# Designing a Helical Minibinder for Integration Host Factor Subunit Beta

The target was integration host factor subunit beta from Gluconacetobacter diazotrophicus, part of a DNA-bending protein.

Target sequence: MTKSELIAELAAANPHLLSRDVELIVQTIFSEISAALARGDRVELRGFGAFTVKKRDARTGRNPRTGEMVAVDEKVVPFFKAGKELRERVNNGAPAED

Starting binder: SRRLSLEEAVQLAARLYRREDSPEDEDEAEREAESYELMAKIAEAFIEENPDYSEEDREEVQKELAIYRRLIRQLRRRR

Predicted starting complex, target first:
């Protein structure tokens, strides 16, 4: 699901609101998370999980055209992790399904 | 104020996501399911916006989101 699809879903559920107002809410969520992660901070949403930055190691990659090993710079990517409580509830709350 | 905080924006989104045709607003299981569903959608949408995200990174986040989807199903089945 994309950001535009999320905005559309929220707007469809609230036909009395302008899509622009719904977009503002979603854009605020995204911009606040992005700003915090750009600083290297973690964003914890109590009861849900957390957004963090994860360093993807500086590693060798291969040039797909030549097969030559190429140094790949360390990258910082967003990562989301569900809270430990949620994992425990899933394991304890229901049997396996189909 | 001119600016919404993150928590204010999340709370507003949660209110917009809540199903008004739910016959029992006091049903904690359904309210929890809706909250987890919204959060999973926010997380997925945020990650999909990142152009540097590899397929492996995407798969790892999808595994985390699958935990939410399983919990949502459990809450809605009540067993």
């Amino acid at each position: 699901m994309t950001k535009s699809e999320l905005i559309a879903e929220l707007a469809a559920a609230n036909p009395h609101l302008l899509s622009r107002d719904v977009e503002l809410i979603v854009q605020t969520i995204f911009s606040e998370i992005s700003a915090a992660l750009a600083r290297g901070d973690r964003v914890e949403l109590r009861g849900f999980g957390a957004f963090t930055v994860k360093k993807r190691d500086a590693r060798t990659g291969r040039n797909p055209r030549t097969g030559e090993m190429v140094a790949v710079d360390e990258k910082v990517v967003p990562f989301f992790k569900a809270g430990k409580e949620l994992r425990e509830r899933v394991n304890n709350g229901a049997p396996a399904e189909d | 104020s001119r600016r919404l905080s993150l928590e204010e924006a999340v709370q507003l989104a949660a209110r917009l996501y809540r199903r008004e045709d739910s016959p029992e607003d006091e049903d904690e299981a359904e309210r929890e399911a809706e909250s987890y569903e919204l959060m999973a959608k926010i997380a997925e949408a945020f990650i999909e916006e990142n152009p540097d995200y590899s397929e492996e990174d995407r798969e790892e986040v999808q595994k985390e989101l699958a935990i939410y989807r399983r919990l949502i199903r459990q809450l809605r089945r009540r067993r």

The starting design had 79 residues and three helices. The first lay along target Ile25, Thr28 and Ile29; the second met target Phe30, Phe48, Phe51 and Phe80; the third ran past target Phe79 toward Val90.

All structures and binding outcomes here were computed, and none was measured. Each round applied substitutions to the best binder so far, called the reference.

## Round 1: Leu65Val and Arg77Ala

Binder Leu65 rested on target Phe80, while binder Arg77 grazed target Glu97. Predicted binding was weaker with the pair. Neither replacement held a steady contact, suggesting that valine was too short to reach the ring, though the arginine's loss may also have mattered.

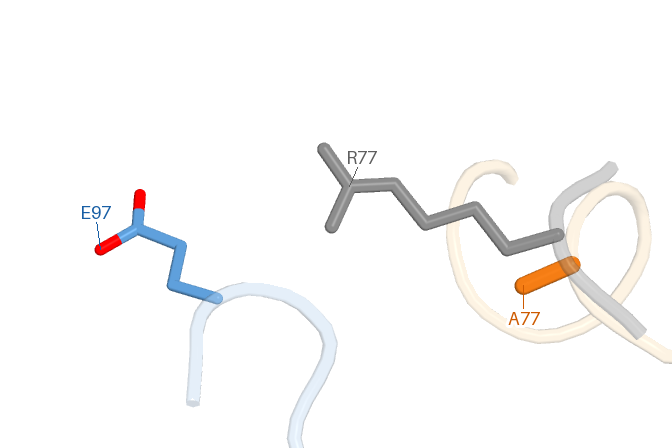
Arg77Ala beside target Glu97, with the old side chain gray, the new one orange and target residues blue. Only one of the repeated predictions is pictured each time, with dashes for its possible hydrogen bonds; the text goes by what most predictions agree on, which may be fewer bonds.

## Round 2: Asn50Met and Asp57Glu

Binder Asn50 touched target Pro78, and binder Asp57 formed a salt bridge with target Arg56. The prediction hardly moved. Both replacements kept those partners, so the changes seemed interchangeable with the originals, and the reference stayed.

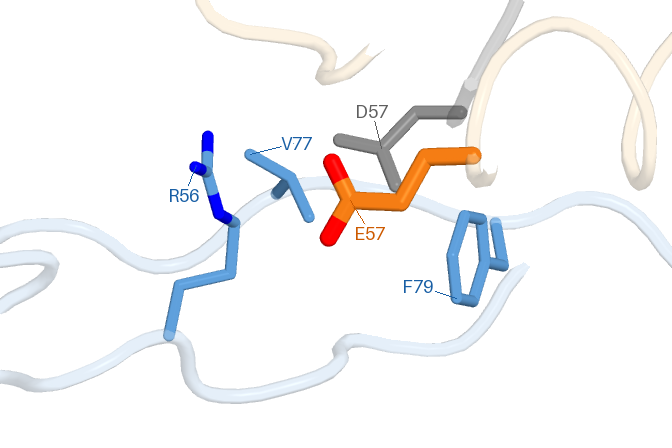
Asp57Glu with target Arg56, Val77 and Phe79.

## Round 3: Leu12Trp and Glu64Leu

Binder Leu12 contacted target Ile25. Binder Glu64 lay against target Phe80 and Lys81, hydrogen-bonded to the Ala82 backbone and paired with Arg87. This variant underperformed in silico. Tryptophan still met target Ile25, but leucine only touched target Phe80 and Ala82. Losing the carboxylate's polar bonds was a plausible cause.

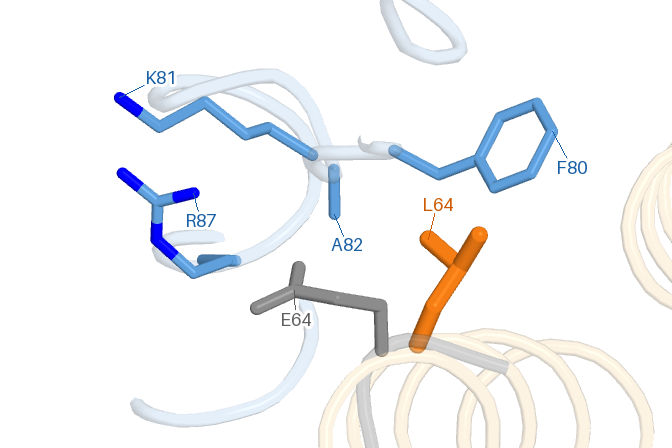
Glu64Leu with target Phe80, Lys81, Ala82 and Arg87.

## Round 4: Ala9Ile, Leu16Val and Met39Phe

Binder Ala9 faced target Thr28 and Ile29, binder Leu16 met target Asn14 and Leu17, and binder Met39 sat among target Leu45, Phe48 and Phe80. The combination was computed to be unfavorable. Valine kept its partners and phenylalanine added target Phe51, while isoleucine lost target Thr28 and binder Leu12 left target Ile25. Added bulk may have shifted the first helix.

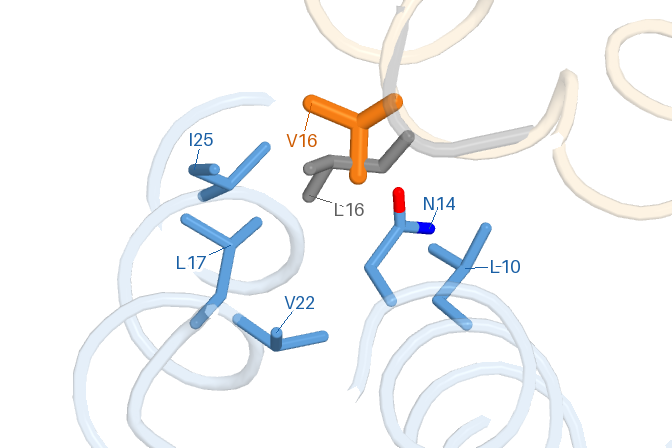
Leu16Val with target Leu10, Asn14, Leu17, Val22 and Ile25.

## Round 5: Phe46Tyr, Asp57Glu and Ile67Leu

Binder Phe46 nestled among target Phe30, Ile33, Ser34, Leu37, Phe51 and Pro78. Binder Asp57 paired with target Arg56, and binder Ile67 touched target Ala82 and Arg87. Predicted binding was about level with the reference. Tyrosine hydrogen-bonded to target Ser34 but lost Leu37, glutamate kept the bridge, and leucine lost target Ala82. Gains and losses may have cancelled.

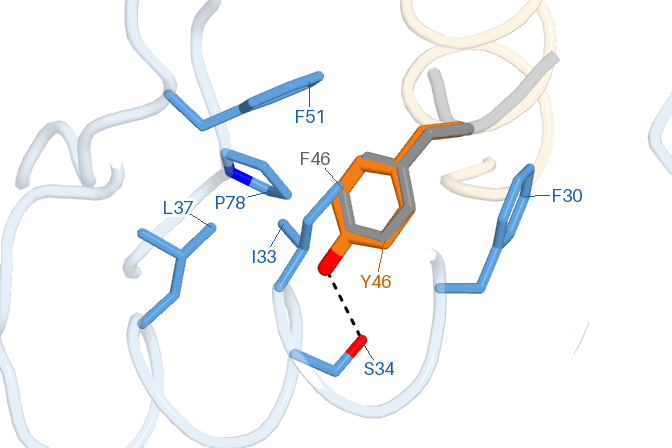
Phe46Tyr among target Phe30, Ile33, Ser34, Leu37, Phe51 and Pro78.

## Round 6: Asp57Phe and Leu71Ile

Binder Asp57 bridged to target Arg56, and binder Leu71 leaned on target Leu86, Arg89 and Val90. The variant performed much like the reference in silico. Isoleucine preserved its contacts, while phenylalanine reached target Phe51, Pro78 and Phe79. The salt bridge therefore looked dispensable.

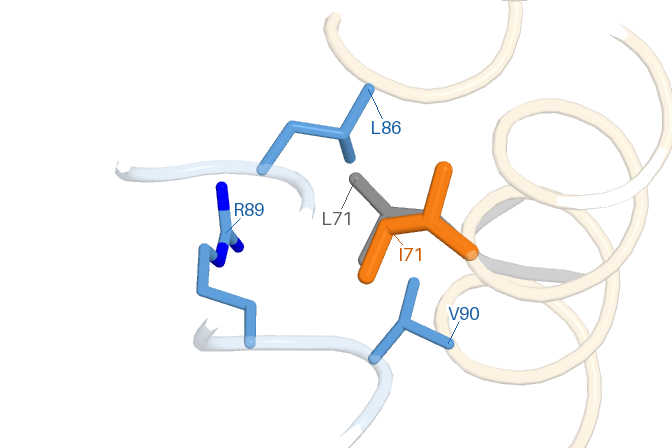
Leu71Ile against target Leu86, Arg89 and Val90.

## Round 7: Ala13Gln, Leu38Val and Leu75Gln

The original residues made only glancing contact: binder Ala13 with target Leu10, Ile25 and Ile29, binder Leu38 with target Leu6, and binder Leu75 with target Arg89. Predicted binding became far weaker. Valine met target Leu10 and both glutamines remained marginal, but binder Val10 lost target Ile29 and binder Leu16 lost its backbone bond to target Asn14. These positions may support the helices' own packing.

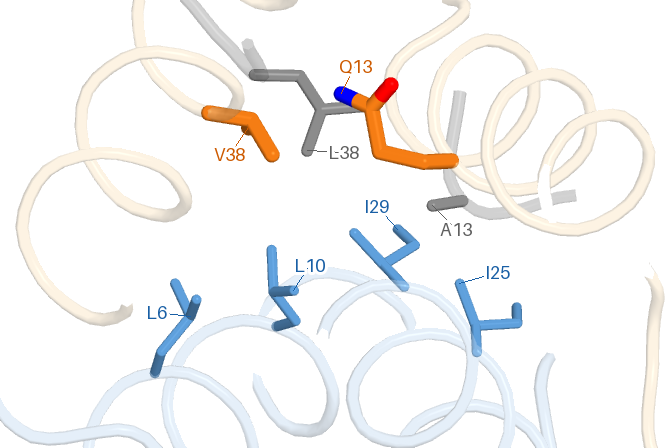
Ala13Gln and Leu38Val near target Leu6, Leu10, Ile25 and Ile29.

## Round 8: Ala45Val and Glu64Arg

Binder Ala45 touched target Thr2 and Phe30, while binder Glu64 bonded to target Arg87 and the Ala82 backbone. Together the substitutions were computed to be unfavorable. Valine added target Met1 and Lys3. Arginine met target Phe79 and the Phe80 backbone, abandoning both earlier bonds. A positive charge probably suited the neighborhood of target Lys81 and Arg87 poorly.

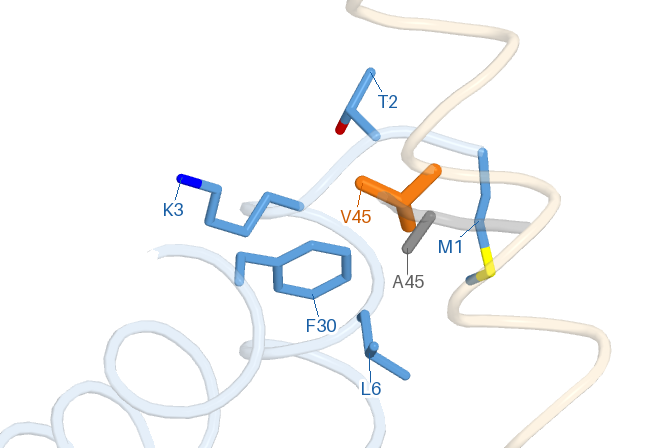
Ala45Val with target Met1, Thr2, Lys3, Leu6 and Phe30.

## Round 9: Phe46Tyr and Ile67Leu

Binder Phe46 occupied the pocket beside target Phe30, and binder Ile67 contacted target Ala82 and Arg87. No clear change in predicted binding followed. Tyrosine again bonded to target Ser34, and leucine retained only target Arg87. The resemblance to round 5 suggested that Asp57Glu had contributed little there.

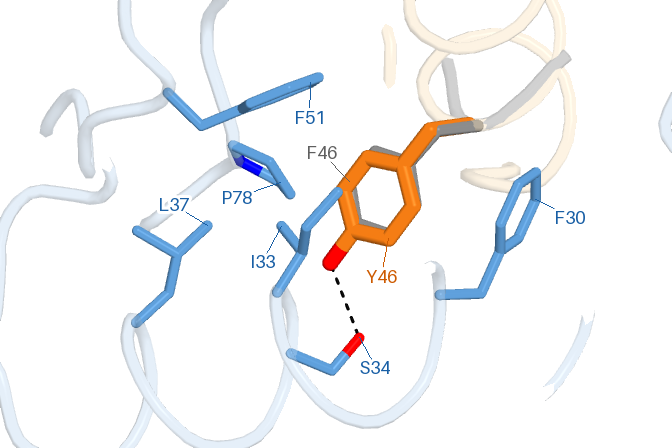
Phe46Tyr with target Ser34, Leu37 and the surrounding pocket.

## Round 10: Ser35Met and Asp57Val

Binder Ser35 touched target Phe48, and binder Asp57 paired with target Arg56. The pair was computed to be roughly neutral. Methionine found no stable partner, and valine merely brushed target Val77, Pro78 and Phe79. Neither original contact appeared essential.

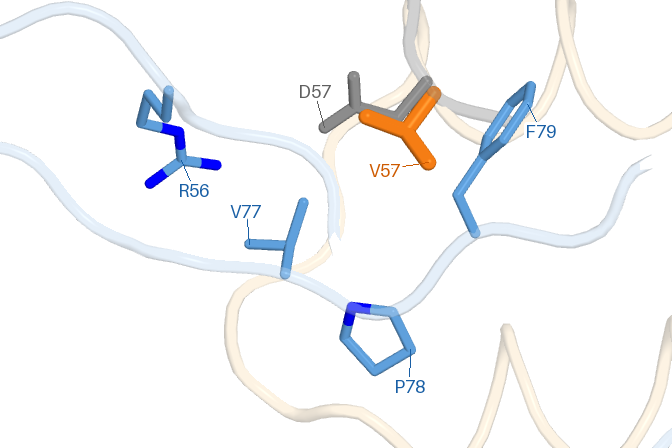
Asp57Val near target Arg56, Val77, Pro78 and Phe79.

## Round 11: Leu6Arg, Leu75Phe and Arg77Lys

Binder Leu6 lay against target Ile29, Glu32, Ile33 and Leu45. Binder Leu75 and Arg77 skimmed target Arg89 and Glu97, respectively. The variant underperformed by a wide margin in silico. Arginine touched only target Val43, phenylalanine stayed peripheral, and lysine had no steady partner. Charge on a largely nonpolar patch was a likely problem, although both rounds that replaced binder Leu75 fell sharply.

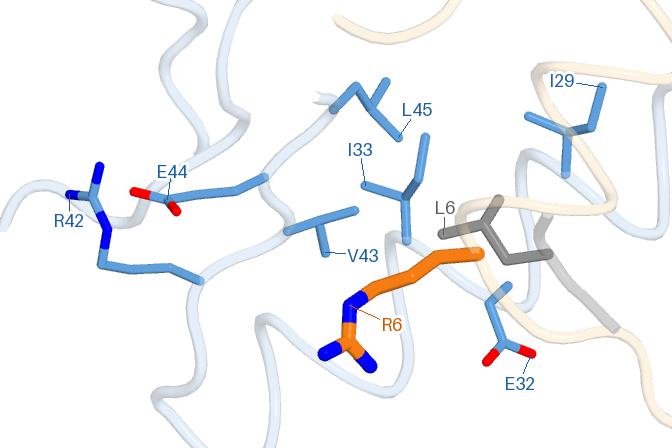
Leu6Arg with target Ile29, Glu32, Ile33, Val43 and Leu45.

## Round 12: Ser35Asp and Phe46Tyr

Binder Ser35 bordered target Phe48, and binder Phe46 filled the pocket lined by target Phe30 and Phe51. Predicted binding was essentially unchanged, leaving the starting design as the reference. Aspartate kept the Phe48 contact, and tyrosine bonded to both the side chain and backbone of target Ser34. Extra hydrogen bonds may only repay the cost of removing a hydroxyl from water.

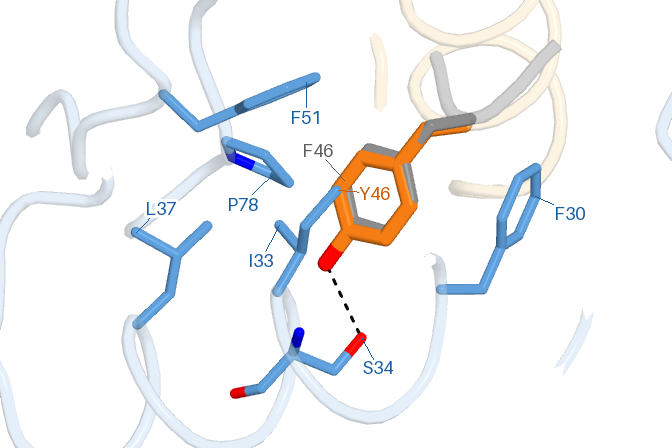
Phe46Tyr with target Phe30, Ser34 and Phe51 among its neighbors.

## Round 13: Tyr53Val and Asp57Glu

Binder Tyr53 covered target Val77 and Pro78, and binder Asp57 bridged to target Arg56. Predicted binding was stronger, and this variant became the reference. Valine touched only target Pro78, while glutamate both paired with and lay along target Arg56. Since Asp57Glu had appeared in neutral rounds, the smaller loop residue may have helped, alone or by making room for glutamate.

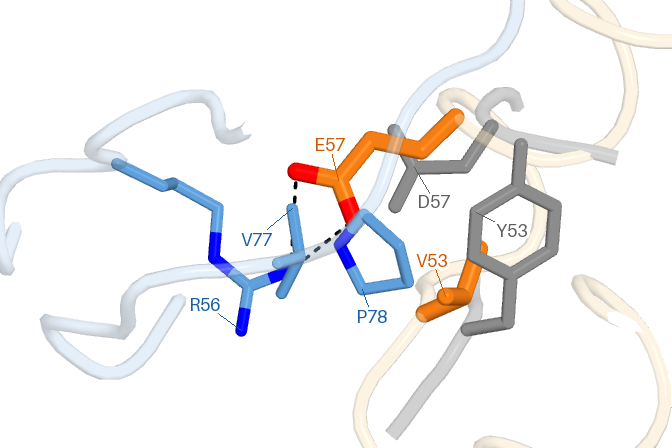
Asp57Glu and Tyr53Val with target Arg56, Val77 and Pro78.

## Round 14: Ile47Arg and Glu64Thr

In the new reference, binder Ile47 touched target Pro78 and Phe79, and binder Glu64 still bonded to target Ala82 and Arg87. These substitutions weakened predicted binding. Arginine had no lasting contact, and threonine bonded to the target Phe80 backbone without reaching Arg87. Every replacement of binder Glu64 had lost that bridge and underperformed, suggesting it mattered, though none was tested alone.

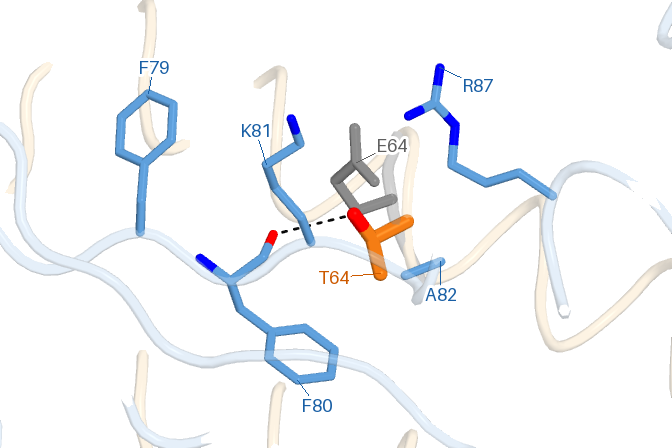
Glu64Thr with target Phe79, Phe80, Lys81, Ala82 and Arg87.

## Round 15: Tyr36Phe and Tyr68Phe

Binder Tyr36 touched target Phe48 and Leu86 and hydrogen-bonded to Arg89. Binder Tyr68 touched target Phe80, Ala82 and Leu86 and bonded to the Phe48 backbone. The variant outperformed the reference in silico, and both substitutions were carried forward. The hydrogen bonds vanished, but the rings kept their packing, and binder Phe68 also settled against target Phe48. This hydrophobic patch apparently preferred less polar rings.

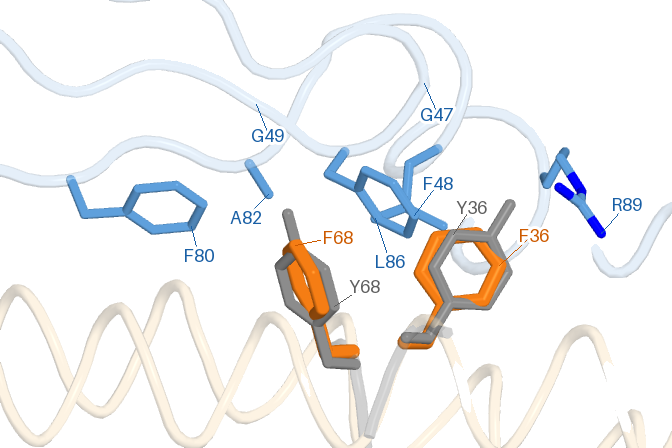
Tyr68Phe and Tyr36Phe with target Phe48, Phe80, Leu86 and Arg89.

## Round 16: Ala14Lys, Ala43Ile and Phe46Tyr

Binder Ala14 had no steady partner, binder Ala43 faced target Phe51 and Phe80, and binder Phe46 sat in its pocket by target Phe30. The trio was computed to be favorable and became the reference. Lysine reached target Phe48, isoleucine kept alanine's partners, and tyrosine bonded to target Ser34. Given tyrosine's earlier neutral showings, fuller packing by isoleucine or lysine was the likelier explanation.

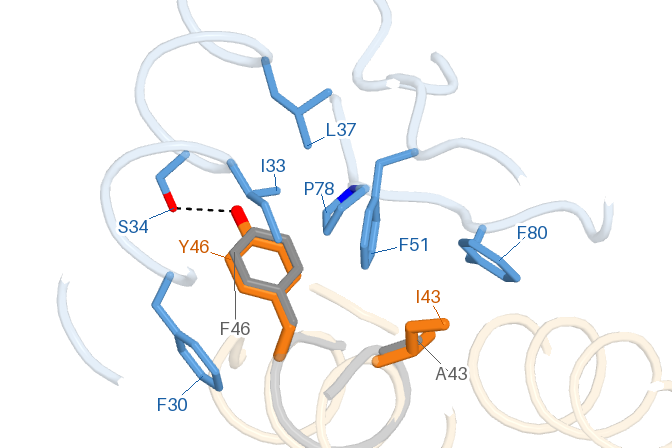
Phe46Tyr and Ala43Ile with target Phe30, Ser34, Phe51 and Phe80.

## Round 17: Glu49Asp, Leu71Met and Gln74Leu

Binder Glu49 touched target Lys3 and Phe30, and binder Leu71 met target Leu86, Arg89 and Val90. Binder Gln74 contacted target Gly93 and Val90, bonding to the latter's backbone. Predicted binding held steady, so the reference was retained. All packing partners remained, and the lost glutamine hydrogen bond seemed expendable.

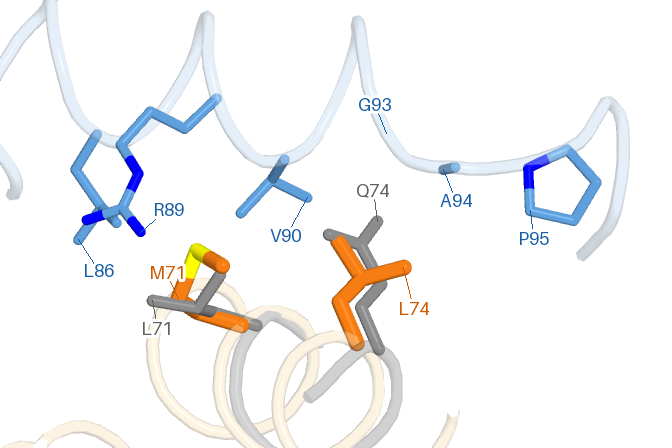
Gln74Leu and Leu71Met with target Leu86, Arg89, Val90 and Gly93.

## What the target wants from a binder

The best design came from round 16 and had far stronger predicted binding than the start. It carried Ala14Lys, Tyr36Phe, Ala43Ile, Phe46Tyr, Tyr53Val, Asp57Glu and Tyr68Phe.

Final binder: SRRLSLEEAVQLAKRLYRREDSPEDEDEAEREAESFELMAKIIEAYIEENPDVSEEEREEVQKELAIFRRLIRQLRRRR

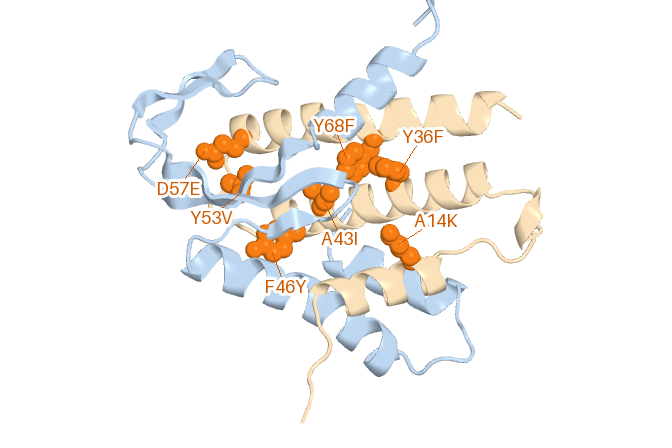
The final complex, with the target pale blue, the binder pale orange and side chains that differ from the start as orange spheres.

The predictions favored a hydrophobic center: binder Phe36 and Phe68 against target Phe48 and Leu86, binder Ile43 against target Phe51 and Phe80, and either phenylalanine or tyrosine at binder position 46. They also favored binder Leu6 by target Ile29, Leu65 by target Phe80, and Glu64 paired with target Arg87. Compact binder Val53 and the long side chain of Lys14 accompanied gains, while binder positions 35, 57 and 71 tolerated variety.

Variants fared poorly in the models when they put arginine at binder positions 6, 47 or 64, enlarged binder Ala9, Ala13 or Ala45, or replaced binder Leu75. Because substitutions always came in groups, these are tentative warnings about individual positions.